# A nanobody against a cupin domain protein from Solirubrobacterales

Target, a cupin domain-containing protein: MSTPTDGPALVANPDLLTLELKTAHELDDVREGEPQAFYTELYSDDVAETGVWEVTPGEFAGDKFGASEVMLVLKGEATITSEDGTTIELRPGVSFVTPDGWRGRWKVRETVRKMYVIWKHAA

Starting nanobody: QVQLVESGGGLVQPGGRLRLSCAASGFDFSAANMQWYRQSPGTERELVAAITKFLGAKDYGDSVKGRFTISRDNAKTTVYLEMNSLKPEDTATYYCSATYRKRDYWGRGTQVTVSS

The two are predicted to dock like this:
Amino acid sequence: MSTPTDGPALVANPDLLTLELKTAHELDDVREGEPQAFYTELYSDDVAETGVWEVTPGEFAGDKFGASEVMLVLKGEATITSEDGTTIELRPGVSFVTPDGWRGRWKVRETVRKMYVIWKHAA
Amino acid sequence: QVQLVESGGGLVQPGGRLRLSCAASGFDFSAANMQWYRQSPGTERELVAAITKFLGAKDYGDSVKGRFTISRDNAKTTVYLEMNSLKPEDTATYYCSATYRKRDYWGRGTQVTVSS
């Protein structure tokens, strides 16, 4: 374990648009299609994780509990519908946050790739 | 200090079911990746199932896919393994494992025996 005074090296990440996504992610309550999701973690510590995630077309549930997530869409097309009926249209360049306690649904029309940051809240 | 305590093992007939639990303490469970491994005498430990911290992404060994399910309860700091359609080949010592701050921690294991 290095100390902060040792000048830690810059962590460089690969091209996020072409990064190979190695780990499957099981989706909840799929109602349309057969969406499949994969991700690769880029960095994590005790409080946060960053990575790239991708999901093929379909319709499924999403939620956040104990953590919030900020996302930047890199590719694809989808509609996010919050439990309260609010909707967001996803396309490359759009960012959005699912705060702690959020519930909603994803409807993916073209495979979505996103960069994400998830951070936990104090218990 | 980190502790992982497995329970729920035992003797079961082929086709049977068991639920393993792993109670964790001494670290921030919500920030740890959790795994189940198993080992039979004379073999290397093999990954059975894994579940990641924040995303909750799950992965399974090929021989158990479709039969076993991993889950976690962060409020109870416990990871579970639901084992269905058990086969004699599943006989092994099952170990709970945690990866926390790039270090791996292991439980003492619980024996699962599937015999006709």

The site is a set of target strands and adjoining loops, mixing charged and hydrophobic side chains. In the starting design, the binder's CDR1 meets target K120 through a salt bridge from D28 and a hydrogen bond from S30, while A31 rests on target D46. In CDR2, K53 hydrogen-bonds to target S44 and the D45 backbone, and F54 lies against target V47, A48, E49, I118 and K120. Binder L55 touches target Y39, Y116 and I118, and binder A57 touches target H25 and Y39. From CDR3, Y100 and R101 converge on target D46.

Every structure here, and every gain, loss or tie, is computed rather than measured. Numbering runs sequentially along each chain, without an antibody scheme. Each variant carries substitutions in the binder and is compared with the incumbent, the best design so far.

## 1. T52V + Y100H

T52V + Y100H runs about level with the starting design in silico. In CDR2, valine only grazes target Y39, as threonine did. In CDR3, histidine trades the tyrosine's packing against target D46 for a hydrogen bond, plausibly an even exchange. Neither substitution is kept.

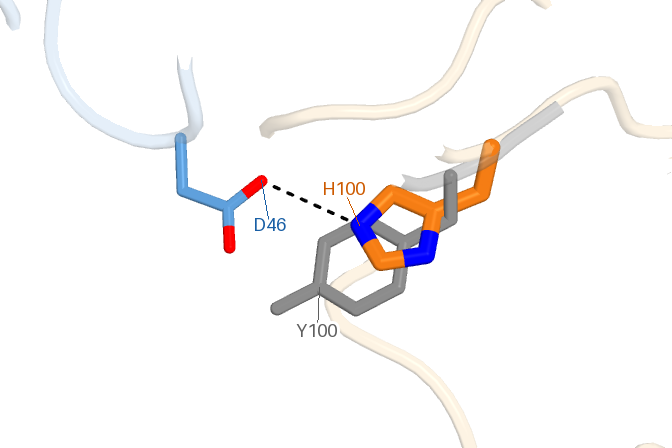
Y100H beside target D46, with the old side chain gray, the new one orange and target residues blue, as in all the close-ups. The close-ups each come from a single predicted structure, whose polar contacts are dashed; the description keeps to bonds found in a majority of the models.

## 2. K53Y + R101Y

K53Y + R101Y comes out behind in the prediction. The variant has no reliable pose, so its contacts cannot be read. K53 hydrogen-bonded to target S44 and D45, and R101 formed a salt bridge with target D46. Removing two positive charges beside an acidic stretch is a likely cause, though their shares cannot be separated.

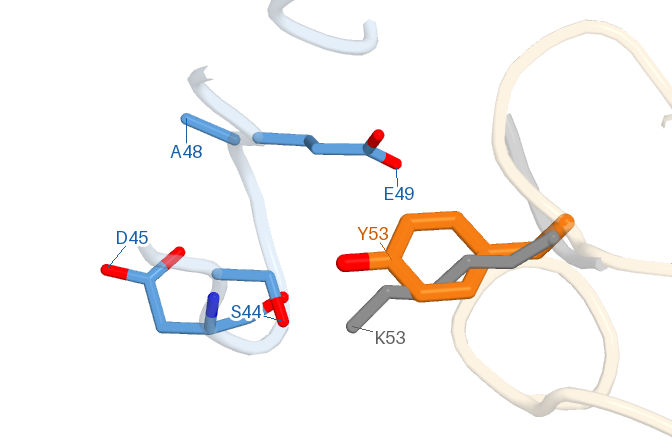
K53Y with target S44, D45, A48 and E49, the variant laid onto the earlier design's pose.

## 3. L55R + R103E

L55R + R103E outperforms the incumbent in silico by a wide margin. The leucine lay on target Y39, Y116 and I118. Arginine keeps the Y116 contact and adds a salt bridge to target E69, despite the like charges of target K64 and K114 nearby. Binder K53 also gains a salt bridge to target E41, while giving up the D45 backbone.

Position 103 in CDR3 makes no steady contact before or after, so R55 is the likelier source of the gain, although the pair leaves that unproven. Both are carried forward in the new incumbent.

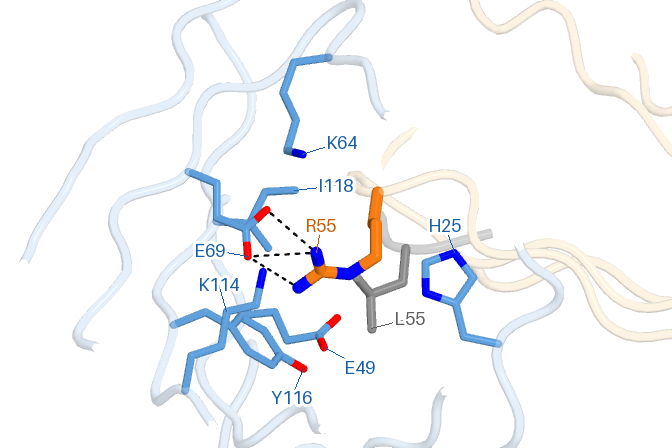
L55R among target H25, E49, K64, E69, K114, Y116 and I118.

## 4. D28T + Y100V

D28T + Y100V falls far behind in the prediction, and no dependable pose emerges. In the incumbent, D28 pairs with target K120, and Y100 both touches and hydrogen-bonds to target D46. Threonine lacks the charge and valine the hydroxyl and ring, so CDR1 and CDR3 may each lose a foothold.

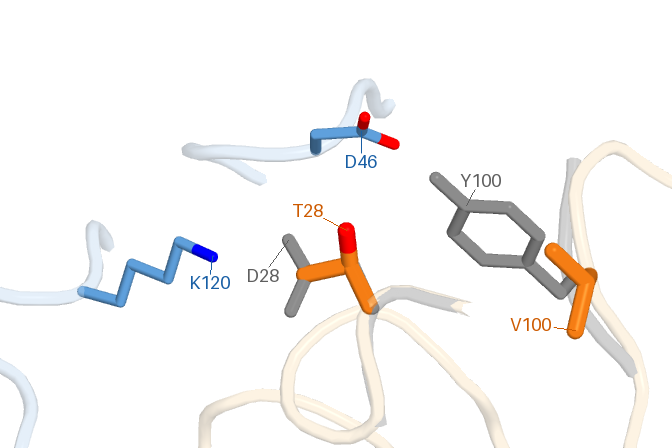
D28T and Y100V with target D46 and K120, the variant laid onto the earlier design's pose.

## 5. A31D + A57E

With A31D + A57E, the design underperforms badly in silico and cannot be placed with confidence. The alanines sat against target D46 and H25, respectively. Aspartate at 31 would face another carboxylate, and glutamate at 57 would lie near target E26. Repulsion or crowding could be responsible at either position.

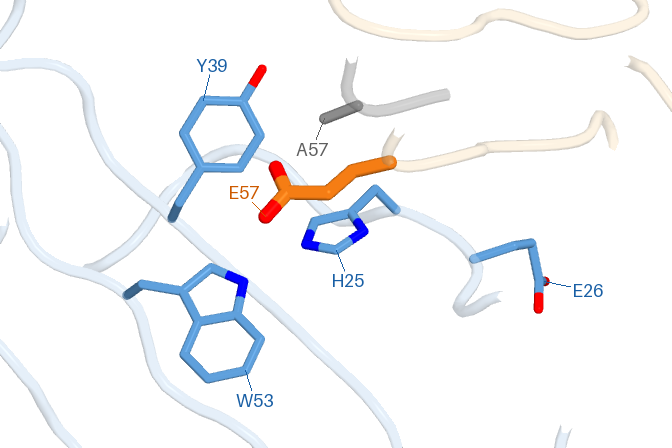
A57E near target H25, E26, Y39 and W53.

## 6. F54L

F54L underperforms in silico. Leucine still reaches target A48, E49 and K120, but loses the ring's contacts with D46, V47 and I118. Binder K53 lets go of target E41 and S44, and new packing by R55 and A57 on target Y39 does not compensate. The smaller side chain apparently underfills this patch.

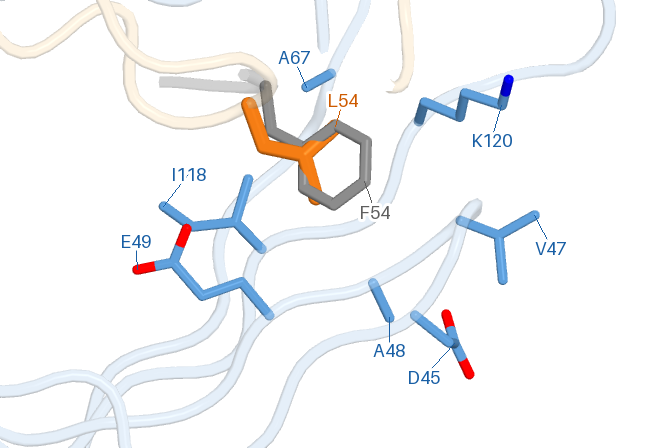
F54L with target D45, V47, A48, E49, A67, I118 and K120.

## 7. S30G

The prediction puts S30G behind the incumbent. Serine hydrogen-bonded to target K120, which glycine hardly reaches, and the salt bridge from binder K53 to target E41 also disappears. The hydroxyl seems useful, and glycine may additionally loosen CDR1.

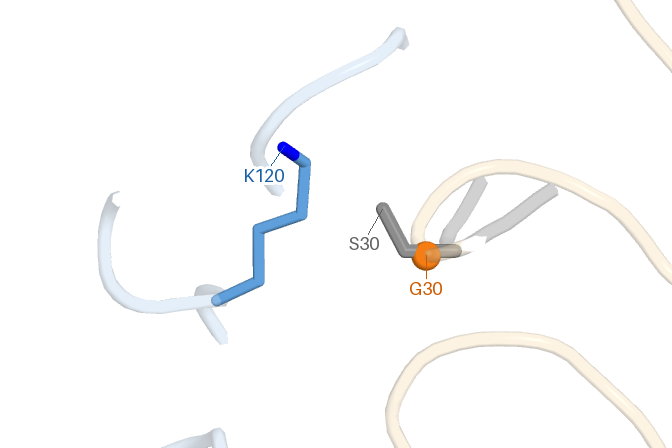
S30G beside target K120.

## 8. A31Q

A31Q comes out far behind in the prediction, with no trustworthy pose. The alanine methyl rested directly on target D46. Since a single neutral substitution is enough to do this, lack of room is a reasonable inference, and size may also have mattered for A31D.

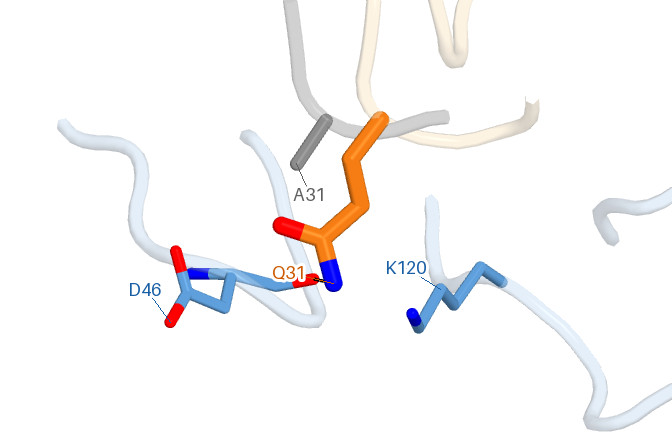
A31Q with target D46 and K120.

## 9. F54V + R55N

F54V + R55N underperforms heavily in silico, leaving the docking uncertain. Valine is smaller even than the leucine tried at 54, and probably cannot span target V47 and I118. Asparagine has neither the length nor the charge that R55 uses to pair with target E69. Either could account for the loss.

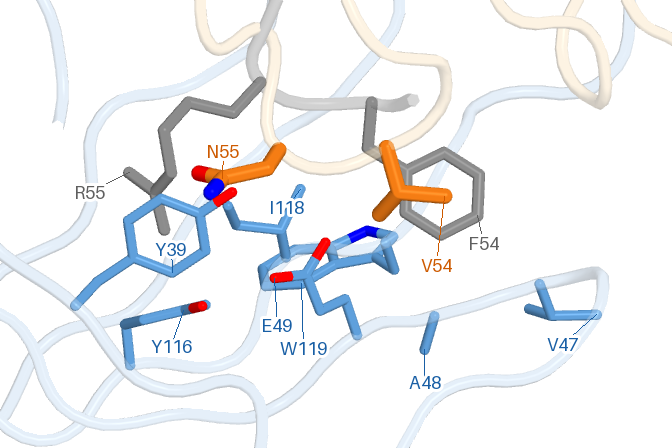
F54V and R55N with target Y39, V47, A48, E49, Y116, I118 and W119.

## 10. D28K + A31Y

D28K + A31Y lands well behind the incumbent in the prediction. No convincing pose is found. Lysine would turn the salt bridge with target K120 into a repulsion, while tyrosine puts a large ring where a methyl met target D46. Both are plausible liabilities.

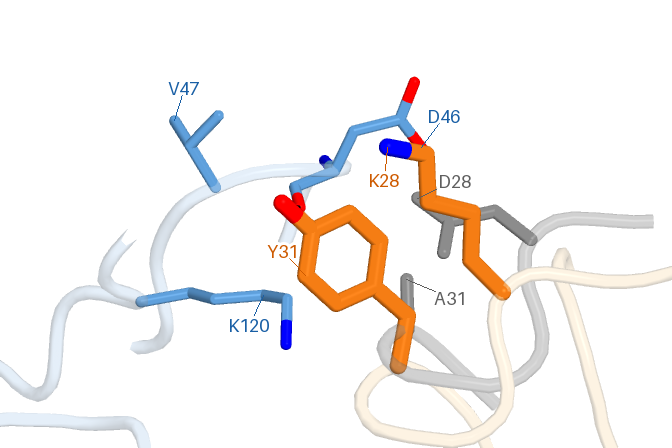
D28K and A31Y near target D46, V47 and K120.

## 11. S30N + F54I

In silico, S30N + F54I underperforms by a large margin and yields no settled pose. Both original residues contacted target K120. Asparagine can hydrogen-bond, but with a different reach from serine, and branched isoleucine is a poor match for the flat ring that also covered target V47 and I118. The result fits F54L without isolating either substitution.

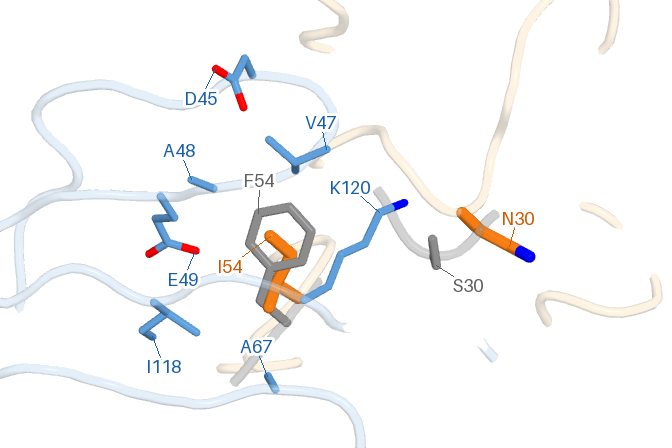
S30N and F54I with target D45, V47, A48, E49, A67, I118 and K120.

## 12. Y100V

Y100V alone comes out behind in the prediction. Valine makes no steady contact where tyrosine packed against and hydrogen-bonded to target D46. Binder F54 loses D46 too, and K53 trades target E41 for the D45 backbone. The setback is milder than in variant 4, which suggests that D28T added a cost of its own there.

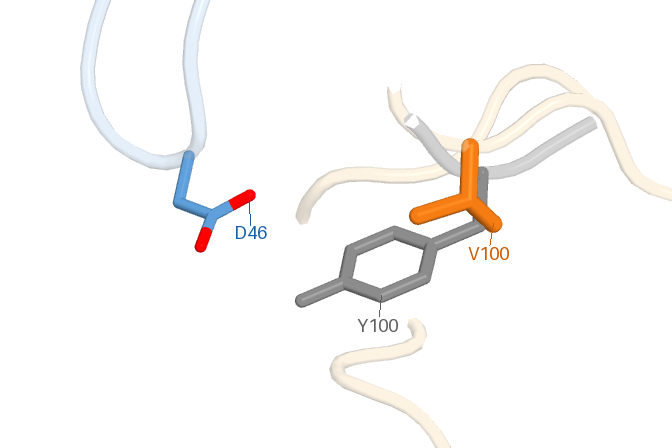
Y100V beside target D46.

## 13. S30D + Y100L

S30D + Y100L underperforms sharply in silico. Aspartate might be expected to pair with target K120, yet it loses serine's hydrogen bond and finds no lasting partner. Leucine, like valine, fails to hold target D46. Binder K53 again loses target E41, and F54 loses D46. The deficit probably reflects weakening on both the CDR1 and CDR3 sides.

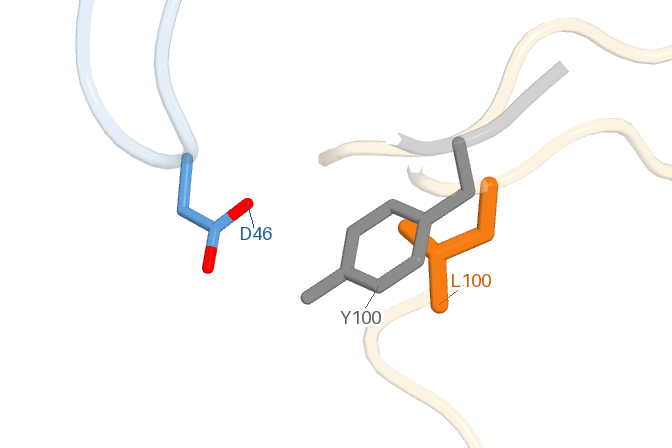
Y100L beside target D46.

## 14. T52W + R55M

The prediction places T52W + R55M far behind, without a credible pose. Threonine only brushed target Y39, and there may be no space there for an indole. Methionine retains much of arginine's length but cannot form the salt bridge to target E69. The two effects cannot be disentangled.

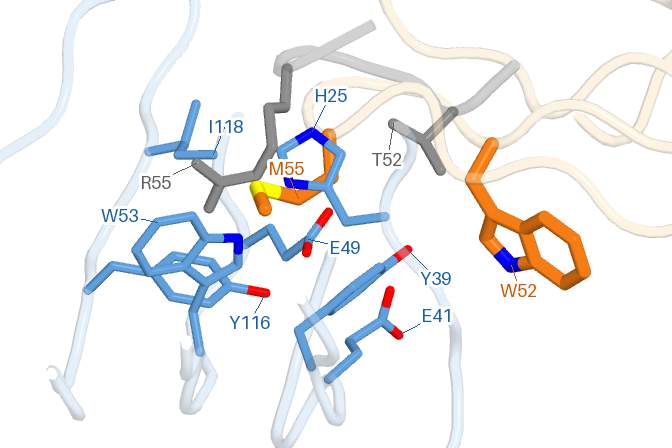
T52W and R55M among target H25, Y39, E41, E49, W53, Y116 and I118.

## 15. T52Y + F54L

T52Y + F54L underperforms severely in silico, and its placement is unresolved. F54L alone, which gave up target V47 and I118, cost less and still docked. The extra damage therefore points to tyrosine at 52, perhaps crowding CDR2 beside target Y39.

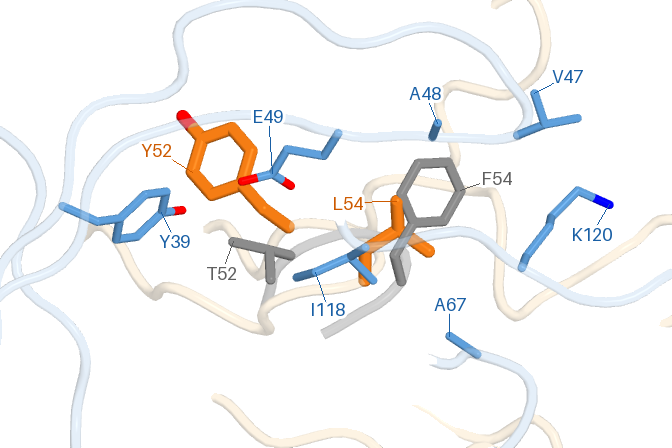
T52Y and F54L with target Y39, V47, A48, E49, A67, I118 and K120.

## 16. T52S + F54H

T52S + F54H comes out a long way behind in the prediction, with no pose firm enough to interpret. Serine removes just a methyl from a residue at the fringe of target Y39. Histidine keeps a ring at 54, but a smaller, more polar one that may suit target V47 and I118 poorly.

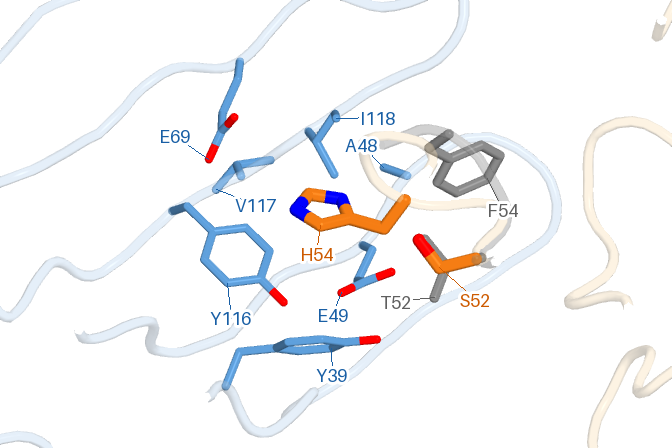
T52S and F54H with target Y39, A48, E49, E69, Y116, V117 and I118, the variant laid onto the earlier design's pose.

## 17. T52S

T52S alone comes out ahead in the prediction. Serine skims target Y39 just as threonine did, so its own contacts do not explain the gain. Next door, binder K53 gives up its hydrogen bond to target S44 and packs against E49, hinting that CDR2 settles differently. The result also implicates F54H in the previous variant's loss. T52S joins L55R + R103E in the new incumbent.

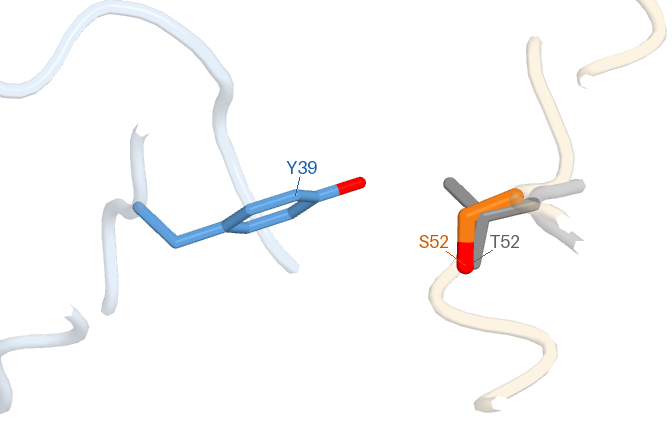
T52S beside target Y39.

## 18. A31F + K53R

A31F + K53R underperforms the new incumbent in silico by a wide margin. Phenylalanine extends beyond target D46 to V47, A67, W119 and K120, but the pose shifts, and binder S30 loses target K120 while F54 loses V47. Arginine at 53 keeps lysine's salt bridge to target E49 but not the one to E41.

New contacts from binder S52 and R55 to target Y39 do not make up the difference. The bulky ring may be displacing its neighbors, though K53R could share the blame.

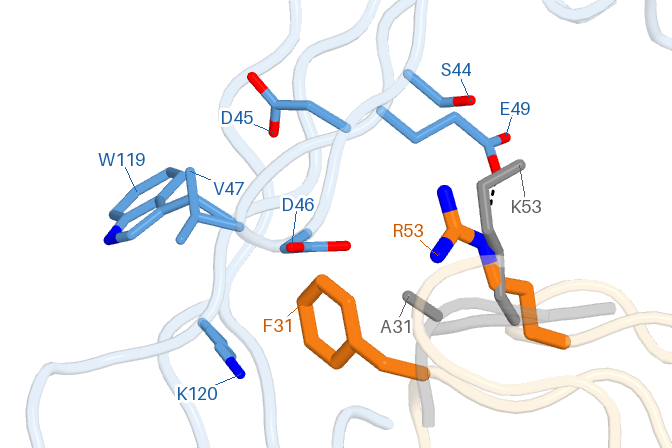
A31F and K53R with target S44, D45, D46, V47, E49, W119 and K120.

## 19. R55K

R55K finishes far behind in the prediction. Lysine keeps the contact with target I118 but loses both the E69 salt bridge and the Y116 packing, and binder K53 loses its salt bridge to target E49. Positive charge alone is evidently insufficient. Arginine's longer reach and flat guanidinium probably let it lie against the tyrosine while engaging the carboxylate.

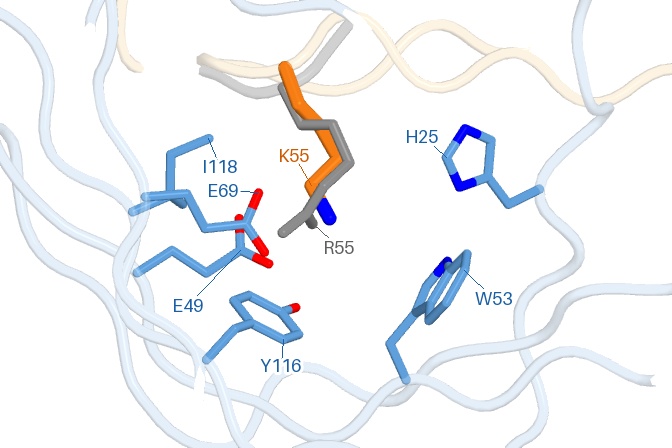
R55K among target H25, E49, W53, E69, Y116 and I118.

## What the target wants

The best design is variant 17, carrying T52S + L55R + R103E: QVQLVESGGGLVQPGGRLRLSCAASGFDFSAANMQWYRQSPGTERELVAAISKFRGAKDYGDSVKGRFTISRDNAKTTVYLEMNSLKPEDTATYYCSATYRKEDYWGRGTQVTVSS

It comes out far ahead of the start in the prediction, with a moderately confident interface. Whether it really binds is unknown.

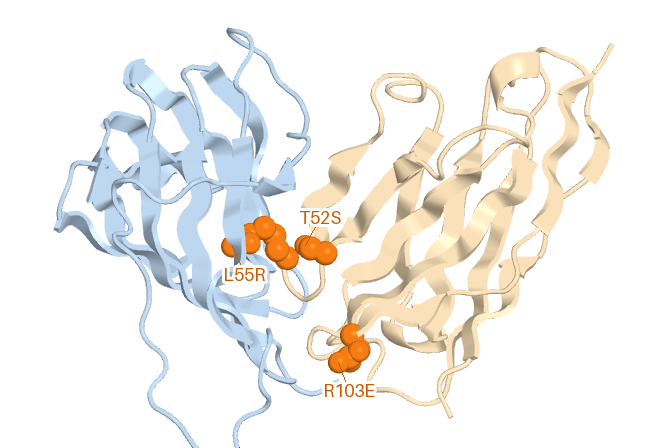
The final complex, with the target pale blue, the binder pale orange and the side chains that differ from the start as orange spheres.

The predictions favor an interface centered on CDR2. Phenylalanine at 54 covers target V47, A48 and I118, and arginine at 55 pairs with target E69 while lying on Y116. Lysine at 53 meets target E41 and E49, and serine is preferred to threonine at 52. Further along, binder A57 touches target H25 and Y39, K58 makes a backbone hydrogen bond with target E26, and D59 and Y60 rest on target A24 and E26.

On the flanks, the models favor an acid at 28 and a serine at 30 for target K120. Target D46 is best served by a small alanine at 31, a ring able to hydrogen-bond at 100, and probably the positive charge of R101. The contribution of E103 remains unresolved.

The things to avoid, by these predictions, are anything larger than alanine at 31, bulky rings at 52, smaller or more polar side chains at 54, aliphatic residues at 100, and replacing R55, even with lysine.